# Side-chain changes in an antibody Fv against a Brevundimonas TIGR01244 family phosphatase

The target is a TIGR01244 family phosphatase from Brevundimonas: MHEPKQLDFATFASGQLTPADVPLLQEHGFASLVNHRPEDEEIGQPASEAIRIAAETAGLRYVHLPVSGMPDAVAVQGTAEVLAALQPGEKVLMFCRSGMRSTAAWALARRSQGADPDTLREAAANAGYDLSRLPL

The starting Fv, with VH and VL each numbered sequentially: VH: EVQLVQSGAEVKKPGASVKVSCKASGYTFTDYAMHWVRQAPGQGLEWIGGIAPENGRAFYRRKFQGRVTMTADTSTSTVYMELSSLRSEDTAVYYCARVHEYSGSSLGYWGQGTLVTVSS VL: DVQVTQSPSSLSASVGDRVTITCRSSQSDPFLEFDNPLSWYLHKPGKAPQLLIYEASIRASGVPDRFSGSGSGTDFTLTISSLQPEDFATYYCQQQYGLTLTFGQGTKVEIK

Computed backbone of the complex, before any changes:
């Protein structure tokens, strides 16, 4: 399983998960899972449906918000809604191929909620994601 | 430890077929895609295609479409690549390669290679 | 198909030299624009290729720190900070576009 990288108090990003990774997320206190990866980007990529089934079986909320390149308004709004729905103490993991598109979607969602652009870039950089090309 | 052991060298005539095997060990066979890459003498690396052993779905470079078939046998943890209608330009070393644990677009582990010689 | 072009095709260098190899993708499309999976490999005759760098900049396990990768979008660089005798080899970059993997044509690093 890819190691989750912390973006803020409640939000983590990672690369691609498998259905077998999902029970481990529940054990580590995650309540929500967001898949930012479009289907069929690579040979052997787990289907969103397989991950959704594993997530729901483990009691996690699941949303598929595909991002091809720059996150569009639909993906950004959906990501913001997931963040707003977290209860105190709940964590969300967001993933795509590498975590980069999930980090971008998170940053744009937080930006739409008024977060400071420099703070978002610094948090992403500390997690290993370079947002220098993302307009914030 | 991850190991990929390929079948031995082959000598074929033009128009024949060759089937190269790649036996995997040291990991859960169905968790990772397997790719095939070749290198003809004096040439660079050339990707042929890849397969997901979990469901047997394979995808081929357009150049090889119709001549190549990849299969996976989960009971033996072995991937096969069959190339038909062989030509002299198919003379190459053929490698199987498994994707990296953290990057499915990167080839982290390689078999030792199988020389296929096509001569008239 | 995305074409991946390396520069130079070959170079001569001495032990201790700093070597830079570039890789350029022929196409910037939305799939690759922001999340670009580029890898670098070392290949010696008679041996299997060896992954050096994945995700443009991450060293594979066991790769010496004299190897570094950088770049994004369409332009990528592999740097060898101080060339060692075992580093004379052919280097390949490789990118994914859709379900297709594409290798650069290779850069042969030869002893001067």
């Amino acid at each position: 399983m890819h190691e989750p990288k912390q973006l803020d108090f409640a939000t983590f990003a990672s690369g691609q998960l498998t259905p077998a990774d999902v029970p481990l997320l529940q054990e580590h206190g995650f309540a929500s899972l967001v898949n930012h990866r479009p289907e069929d980007e690579e040979i052997g990529q787990p289907a969103s449906e397989a991950i959704r089934i594993a997530a729901e079986t483990a009691g996690l909320r699941y949303v598929h918000l595909p991002v091809s390149g720059m996150p569009d308004a639909v993906a950004v709004q959906g990501t913001a809604e997931v963040l707003a729905a977290l209860q105190p103490g709940e964590k969300v993991l967001m993933f795509c191929r590498s975590g980069m598109r999930s980090t971008a979607a998170w940053a744009l969602a937080r930006r739409s909620q008024g977060a400071d652009p420099d703070t978002l870039r610094e948090a992403a950089a500390n997690a290993g994601y370079d947002l220098s090309r993302l307009p914030l | 430890e991850v190991q990929l052991v390929q079948s031995g060298a082959e000598v074929k005539k033009p128009g024949a077929s060759v089937k190269v095997s790649c036996k995997a060990s040291g990991y859960t066979f169905t968790d990772y895609a397997m790719h095939w890459v070749r290198q003809a003498p004096g040439q660079g690396l050339e990707w042929i295609g890849g397969i997901a052993p979990e469901n047997g779905r394979a995808f081929y470079r357009r150049k090889f479409q119709g001549r190549v078939t990849m299969t996976a046998d989960t009971s033996t943890s072995t991937v096969y690549m069959e190339l038909s209608s062989l030509r002299s330009e198919d003379t190459a070393v053929y490698y199987c390669a498994r994707v990296h644990e953290y990057s499915g677009s990167s080839l982290g582990y390689w078999g030792q290679g199988t020389l296929v010689t096509v001569s008239s | 198909d995305v074409q991946v072009t390396q520069s130079p095709s070959s170079l001569s260098a001495s032990v201790g030299d700093r070597v830079t190899i570039t890789c350029r993708s022929s196409q910037s499309d939305p799939f690759l624009e922001f999340d670009n999976p580029l890898s670098w490999y070392l290949h010696k005759p008679g041996k299997a290729p060896q992954l050096l760098i994945y995700e443009a900049s991450i060293r594979a396990s066991g790769v010496p720190d004299r190897f570094s990768g950088s770049g994004s979008g369409t332009d990528f660089t592999l740097t060898i900070s101080s060339l060692q005798p075992e580093d004379f080899a052919t280097y390949y970059c490789q990118q994914q576009y859709g379900l297709t993997l594409t290798f650069g044509q290779g850069t042969k690093v030869e002893i001067k």

Every structure and outcome here comes from computation, and none has been measured in an experiment.

## VH G104→L

The starting design is the first reference. This candidate puts leucine at VH G104 in CDR-H3, which only grazes target E42. For G104→L, predicted binding is lower. The complex cannot be modelled reliably, possibly because the loop needs glycine's small size or flexibility.

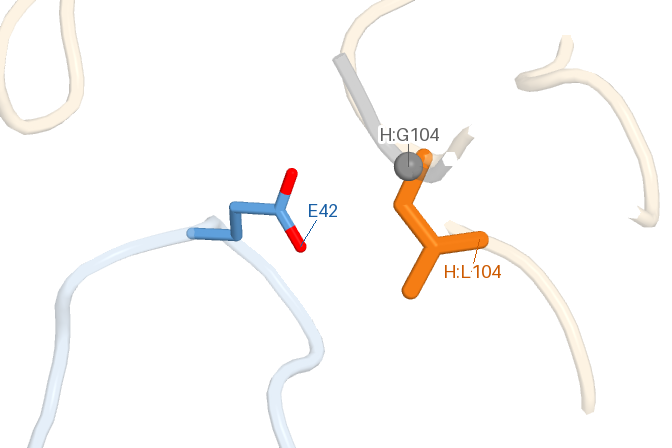
VH G104→L near target E42, with the old residue in gray, the new one in orange and the target in blue. Dashes in these pictures mark polar contacts in a single prediction; the text counts only contacts that most of the models share.

## VH A52→W

VH A52 in CDR-H2 lightly touches target I43 and G44. The expected effect of tryptophan on affinity is strongly detrimental. No dependable binding geometry emerges, and a plausible reading is that the large indole ring has no room here.

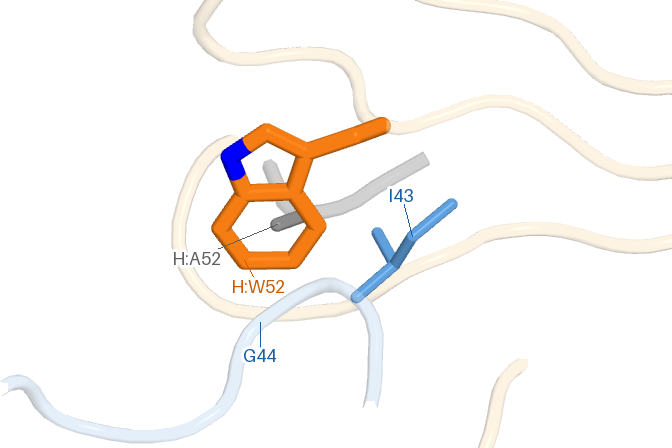
VH A52→W beside target I43 and G44.

## VH G104→H / VL E55→Q

VH G104 skims target E42, while VL E55 in CDR-L2 forms a salt bridge with target R97. With histidine and glutamine in their places, predicted binding heads sharply downward. The binder's placement is uncertain, and the added bulk, the lost charge or both could be responsible.

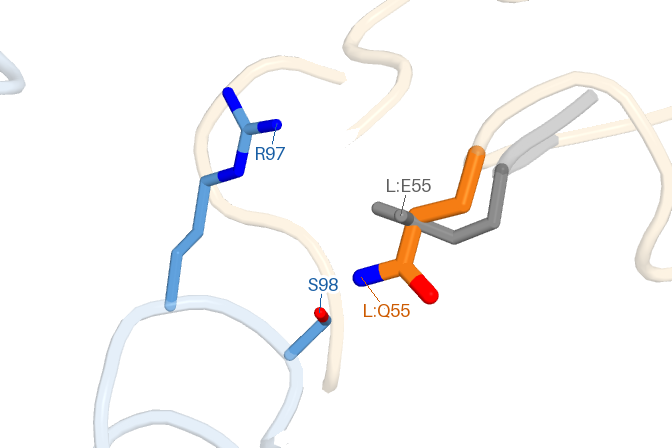
VL E55→Q with target R97 and S98.

## VH A33→V / VH R57→A

VH A33 in CDR-H1 rests against target I43, and VH R57 in CDR-H2 makes a salt bridge with target D40. For this pair of changes, modelled binding is much lower. Without a trustworthy structure, possible crowding by valine cannot be separated from the removal of arginine.

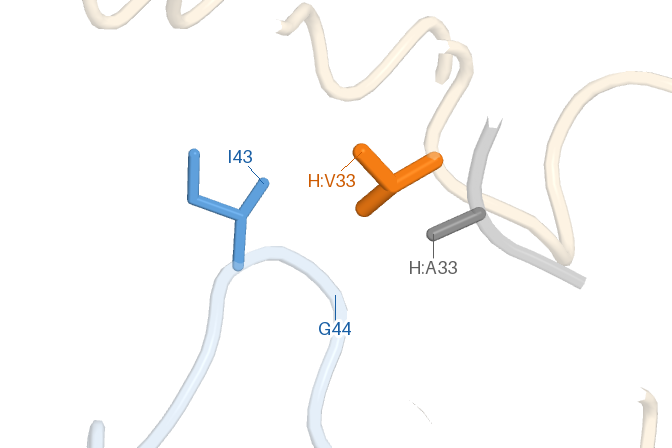
VH A33→V next to target I43 and G44.

## VH G104→Y / VL P37→D

VH G104 lies at the edge of target E42, and VL P37 in CDR-L1 leans on target R97. The computed effect on affinity is heavily detrimental, and the new contacts are unresolved. Aspartate might complement arginine, but losing proline's rigidity or adding tyrosine's bulk may outweigh that.

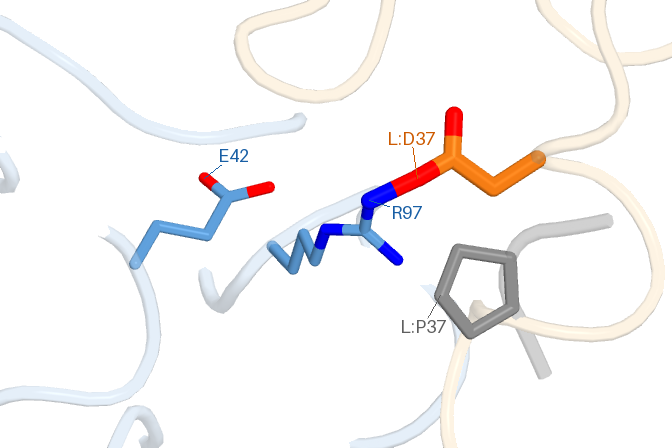
VL P37→D with target E42 and R97.

## VH S105→G

VH S105 in CDR-H3 brushes target E42 and R97. With glycine, predicted binding moves in no clear direction, so the reference stays.

G105 keeps only the faint contact with target E42. Elsewhere, VL F31 settles against target R101, VL E33 forms a salt bridge with target R133, and VL Q96 hydrogen-bonds to target E42. These additions bring no evident net gain.

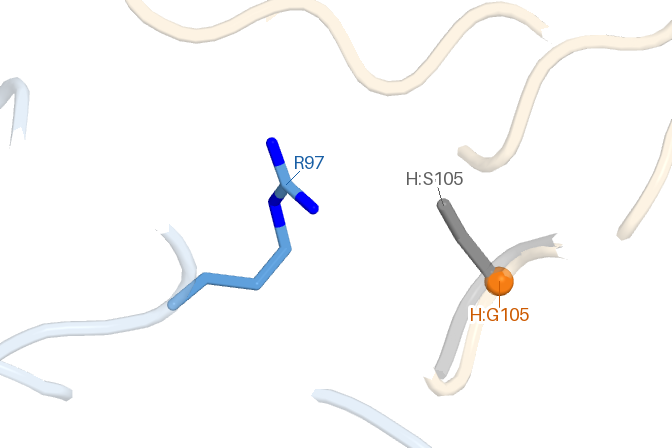
VH S105→G near target R97.

## VL F31→Y / VL N36→E

In CDR-L1, VL F31 has no consistent target contact, and VL N36 just reaches target R97. For these changes, predicted binding is about steady, and neither is kept.

Y31 lies against target S68, and its backbone hydrogen-bonds to target R101 and the backbone of G69. E36 remains marginal to target R97, forming no salt bridge. The contacts do not explain why the new bonds bring no advantage.

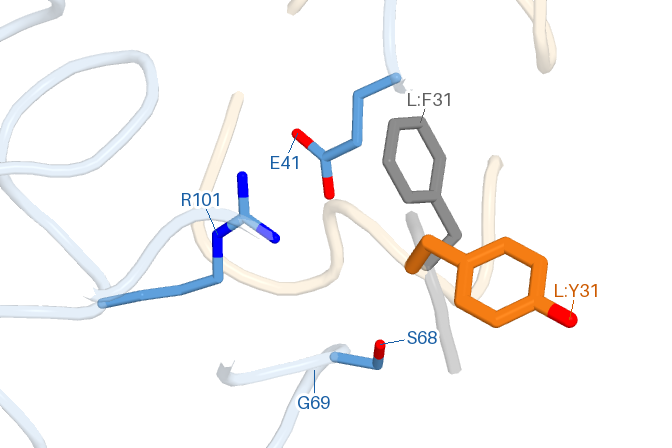
VL F31→Y among target E41, S68, G69 and R101.

## VH G104→M

Flexible, unbranched methionine replaces VH G104, which sits just within reach of target E42. The expected effect on affinity is detrimental, and the model finds no convincing arrangement. Leucine and methionine each fare worse on their own, suggesting that this position needs either little bulk or a backbone shape suited to glycine.

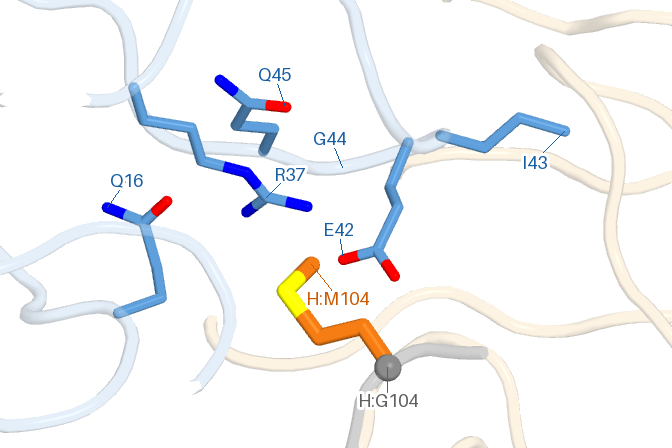
VH G104→M with target Q16, R37, E42, I43, G44 and Q45.

## VL P30→Y / VL D35→Y

VL P30 makes no lasting target contact. VL D35, also in CDR-L1, forms salt bridges with target R97 and R101 and a hydrogen bond with S98. With tyrosine at both positions, predicted binding falls steeply. There is no reliable complex to inspect. Losing the carboxylate between the arginines is the likelier cause, though neither change is tested alone.

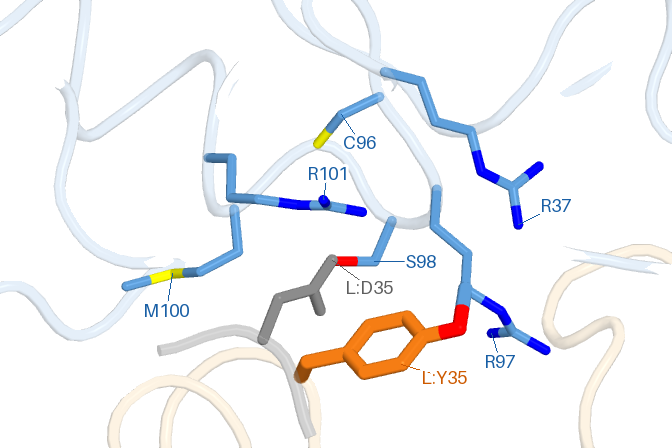
VL D35→Y with target residues including R97, S98 and R101.

## VH S105→D

This candidate adds a negative charge at VH S105, which has glancing contacts with target E42 and R97. For S105→D, computed binding is lower, and the docking is uncertain. Since glycine is tolerated here, extra size or repulsion from target E42 seems a better explanation than the missing hydroxyl.

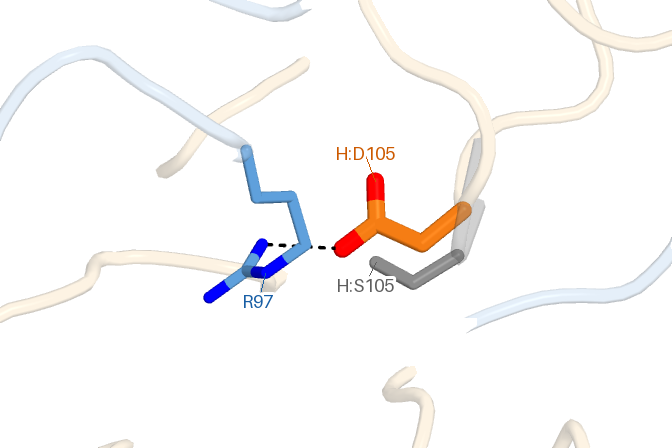
VH S105→D near target R97.

## VL P30→N / VL F31→R

Neither VL P30 nor VL F31 holds a steady contact with the target. The predicted effect of asparagine and arginine on affinity is beneficial, and this candidate becomes the reference.

N30 grazes target G69, and the backbone of R31 hydrogen-bonds to target R101. Meanwhile, the salt bridge from VH R57 to target D40 disappears, so it seems dispensable. CDR-L1 may be seated better, but this comparison alone cannot assign the credit.

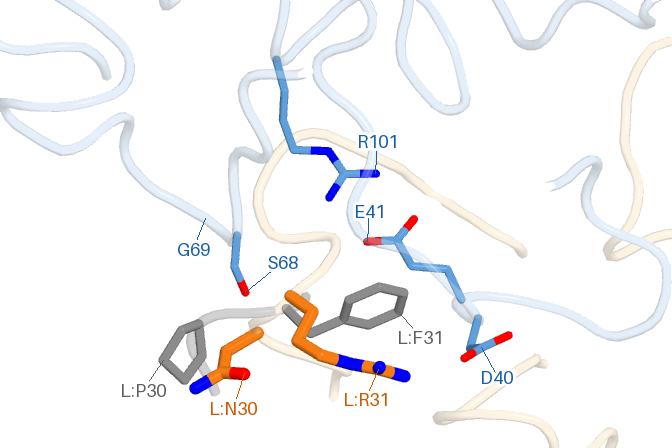
VL P30→N / VL F31→R with target D40, E41, S68, G69 and R101.

## VL E33→I

In the new reference, VL E33 hydrogen-bonds to target R133 through its backbone. With isoleucine, predicted binding heads sharply upward, and the change joins the reference.

I33 nestles against target G69. Glycine leaves its backbone exposed, and a nonpolar side chain probably covers that surface more comfortably than glutamate, whose charge is costly to pull out of water.

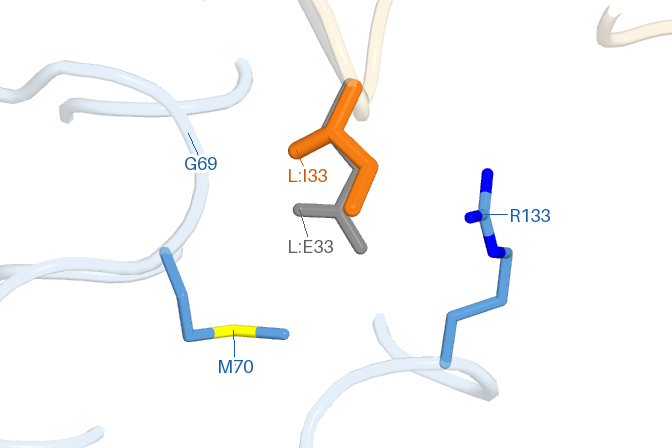
VL E33→I with target G69, M70 and R133.

## VH A52→S / VL L32→D

VH A52 skims target I43 and G44, while VL L32 lies against target R97. For this pair, modelled binding is much lower.

Yet the contacts look attractive. S52 keeps its light touch, D32 forms salt bridges with target R97 and R101, and VL R31 meets target E41. Perhaps the bridges cannot repay the loss of leucine's packing and the burial of another acid near VL D35. The serine may also contribute.

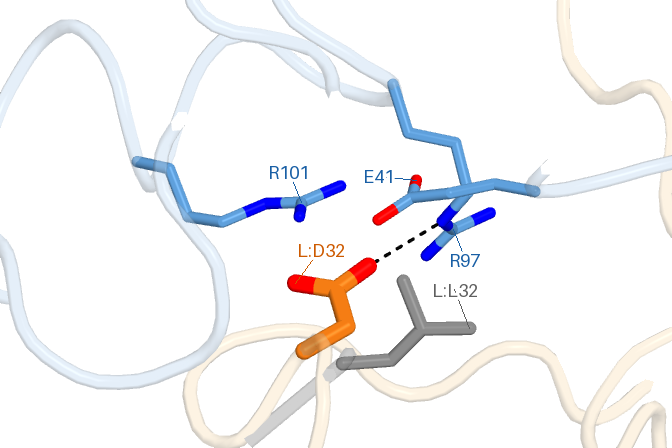
VL L32→D with target E41, R97 and R101.

## VL R31→D

This change reverses the charge of VL R31, whose backbone hydrogen-bonds to target R101 and the backbone of G69. The expected effect on affinity is strongly detrimental.

D31 retains the bond to target G69 but loses the one to R101. Because that is a backbone interaction, the side chain presumably acts indirectly, perhaps shifting the loop through repulsion from target D40 and E41.

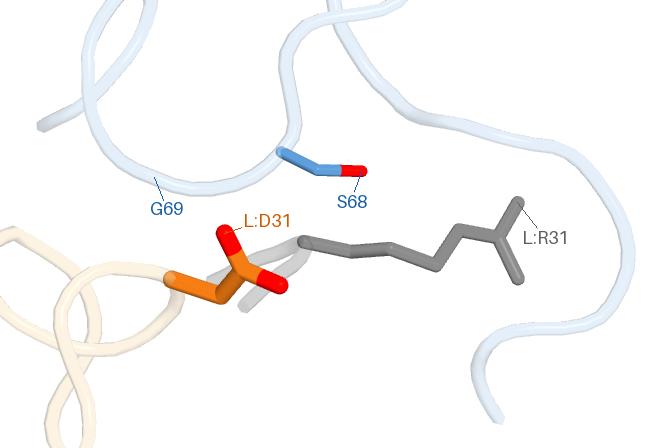
VL R31→D near target S68 and G69, with the old binder laid onto the new pose.

## VH A33→V

Valine now replaces VH A33, the neighbor of target I43, with VH R57 left in place. Predicted binding drops steeply.

V33 still contacts target I43, but VL D35 ends up close to the like-charged target E41. The extra methyl groups may nudge the whole Fv. Valine could therefore also account for the earlier result with R57→A, although the reference differs.

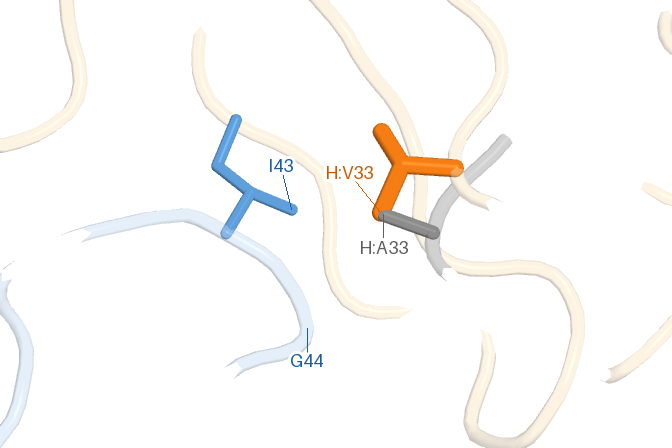
VH A33→V beside target I43 and G44.

## VL E55→Y

Tyrosine replaces VL E55, a salt-bridge partner of target R97. For E55→Y, computed binding is much lower.

Y55 rests on target S98, and VL Q96 gains a hydrogen bond to target R97, but these apparently cannot replace the charge pair. The earlier candidate containing E55→Q fits that reading.

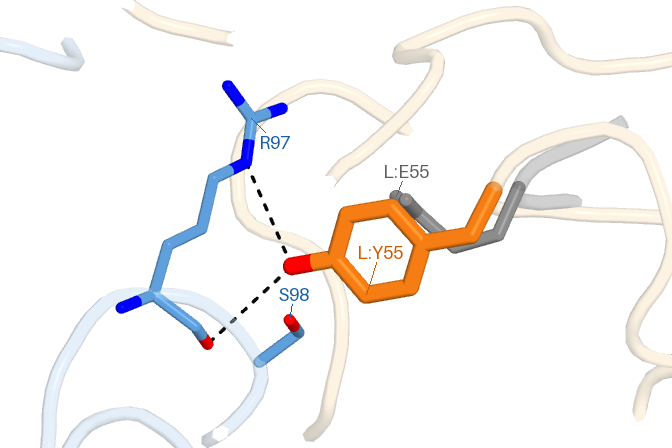
VL E55→Y with target R97 and S98.

## VL N30→P

VL N30, in slight contact with target G69, returns to the original proline. The predicted effect on affinity is beneficial, and this candidate becomes the reference.

P30 touches target G69 just as lightly, but VL I33 now also reaches target M70. Proline may stiffen the loop in a useful shape. The result also suggests that F31→R drove the earlier paired gain.

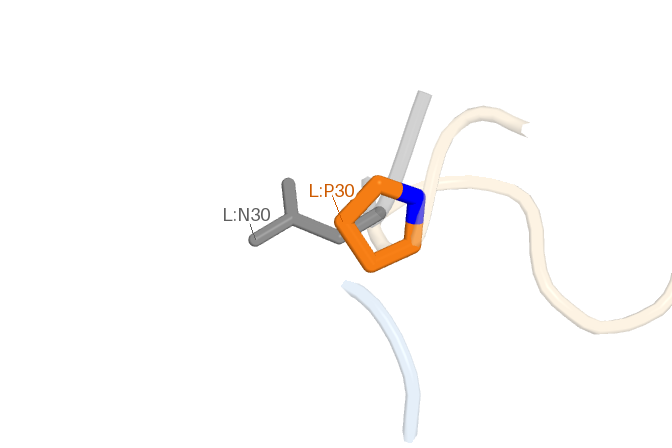
VL N30→P, with no target residue close enough to be drawn.

## VL F31→R / VL E33→I in the whole complex

The best design overall differs from the start only by VL F31→R / VL E33→I. It is predicted to bind far better, with a confidently modelled interface.

Its sequence is: VH: EVQLVQSGAEVKKPGASVKVSCKASGYTFTDYAMHWVRQAPGQGLEWIGGIAPENGRAFYRRKFQGRVTMTADTSTSTVYMELSSLRSEDTAVYYCARVHEYSGSSLGYWGQGTLVTVSS VL: DVQVTQSPSSLSASVGDRVTITCRSSQSDPRLIFDNPLSWYLHKPGKAPQLLIYEASIRASGVPDRFSGSGSGTDFTLTISSLQPEDFATYYCQQQYGLTLTFGQGTKVEIK

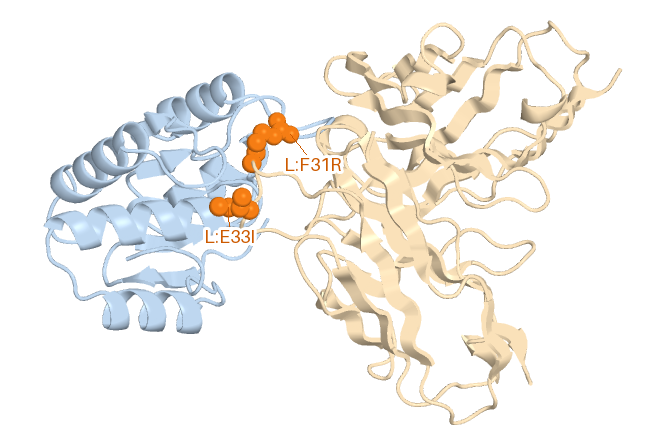
The final complex, with the target in pale blue, the binder in pale orange and the side chains from VL F31→R / VL E33→I as orange spheres.

## What this target wants from a binder

The predictions favor a CDR-L1 that brings nonpolar side chains to the target's nonpolar surface: VL I33 on target G69 and M70, and VL F34 on target M70, M100 and A104. They prefer proline to asparagine at VL 30, and arginine to aspartate at VL 31, whose backbone bonds to target G69 and R101.

Around target R97, they favor keeping the acids VL D35 and E55, with VL L32 providing packing. VH S105 adds a hydrogen bond there in the final model, though glycine is tolerated in the starting design. No candidate that adds another acid nearby improves predicted binding.

Along target E41 to G44, the models favor small residues at VH A33, A52 and G104. VH F59 and VL L99 cover target I43, VL Q96 bonds to the backbone of target E41, and elsewhere VH Y102 meets target H2, though none of these positions is varied.

The predictions argue against enlarging the small VH residues, removing the established acids, or assuming that an extra contact makes a better design.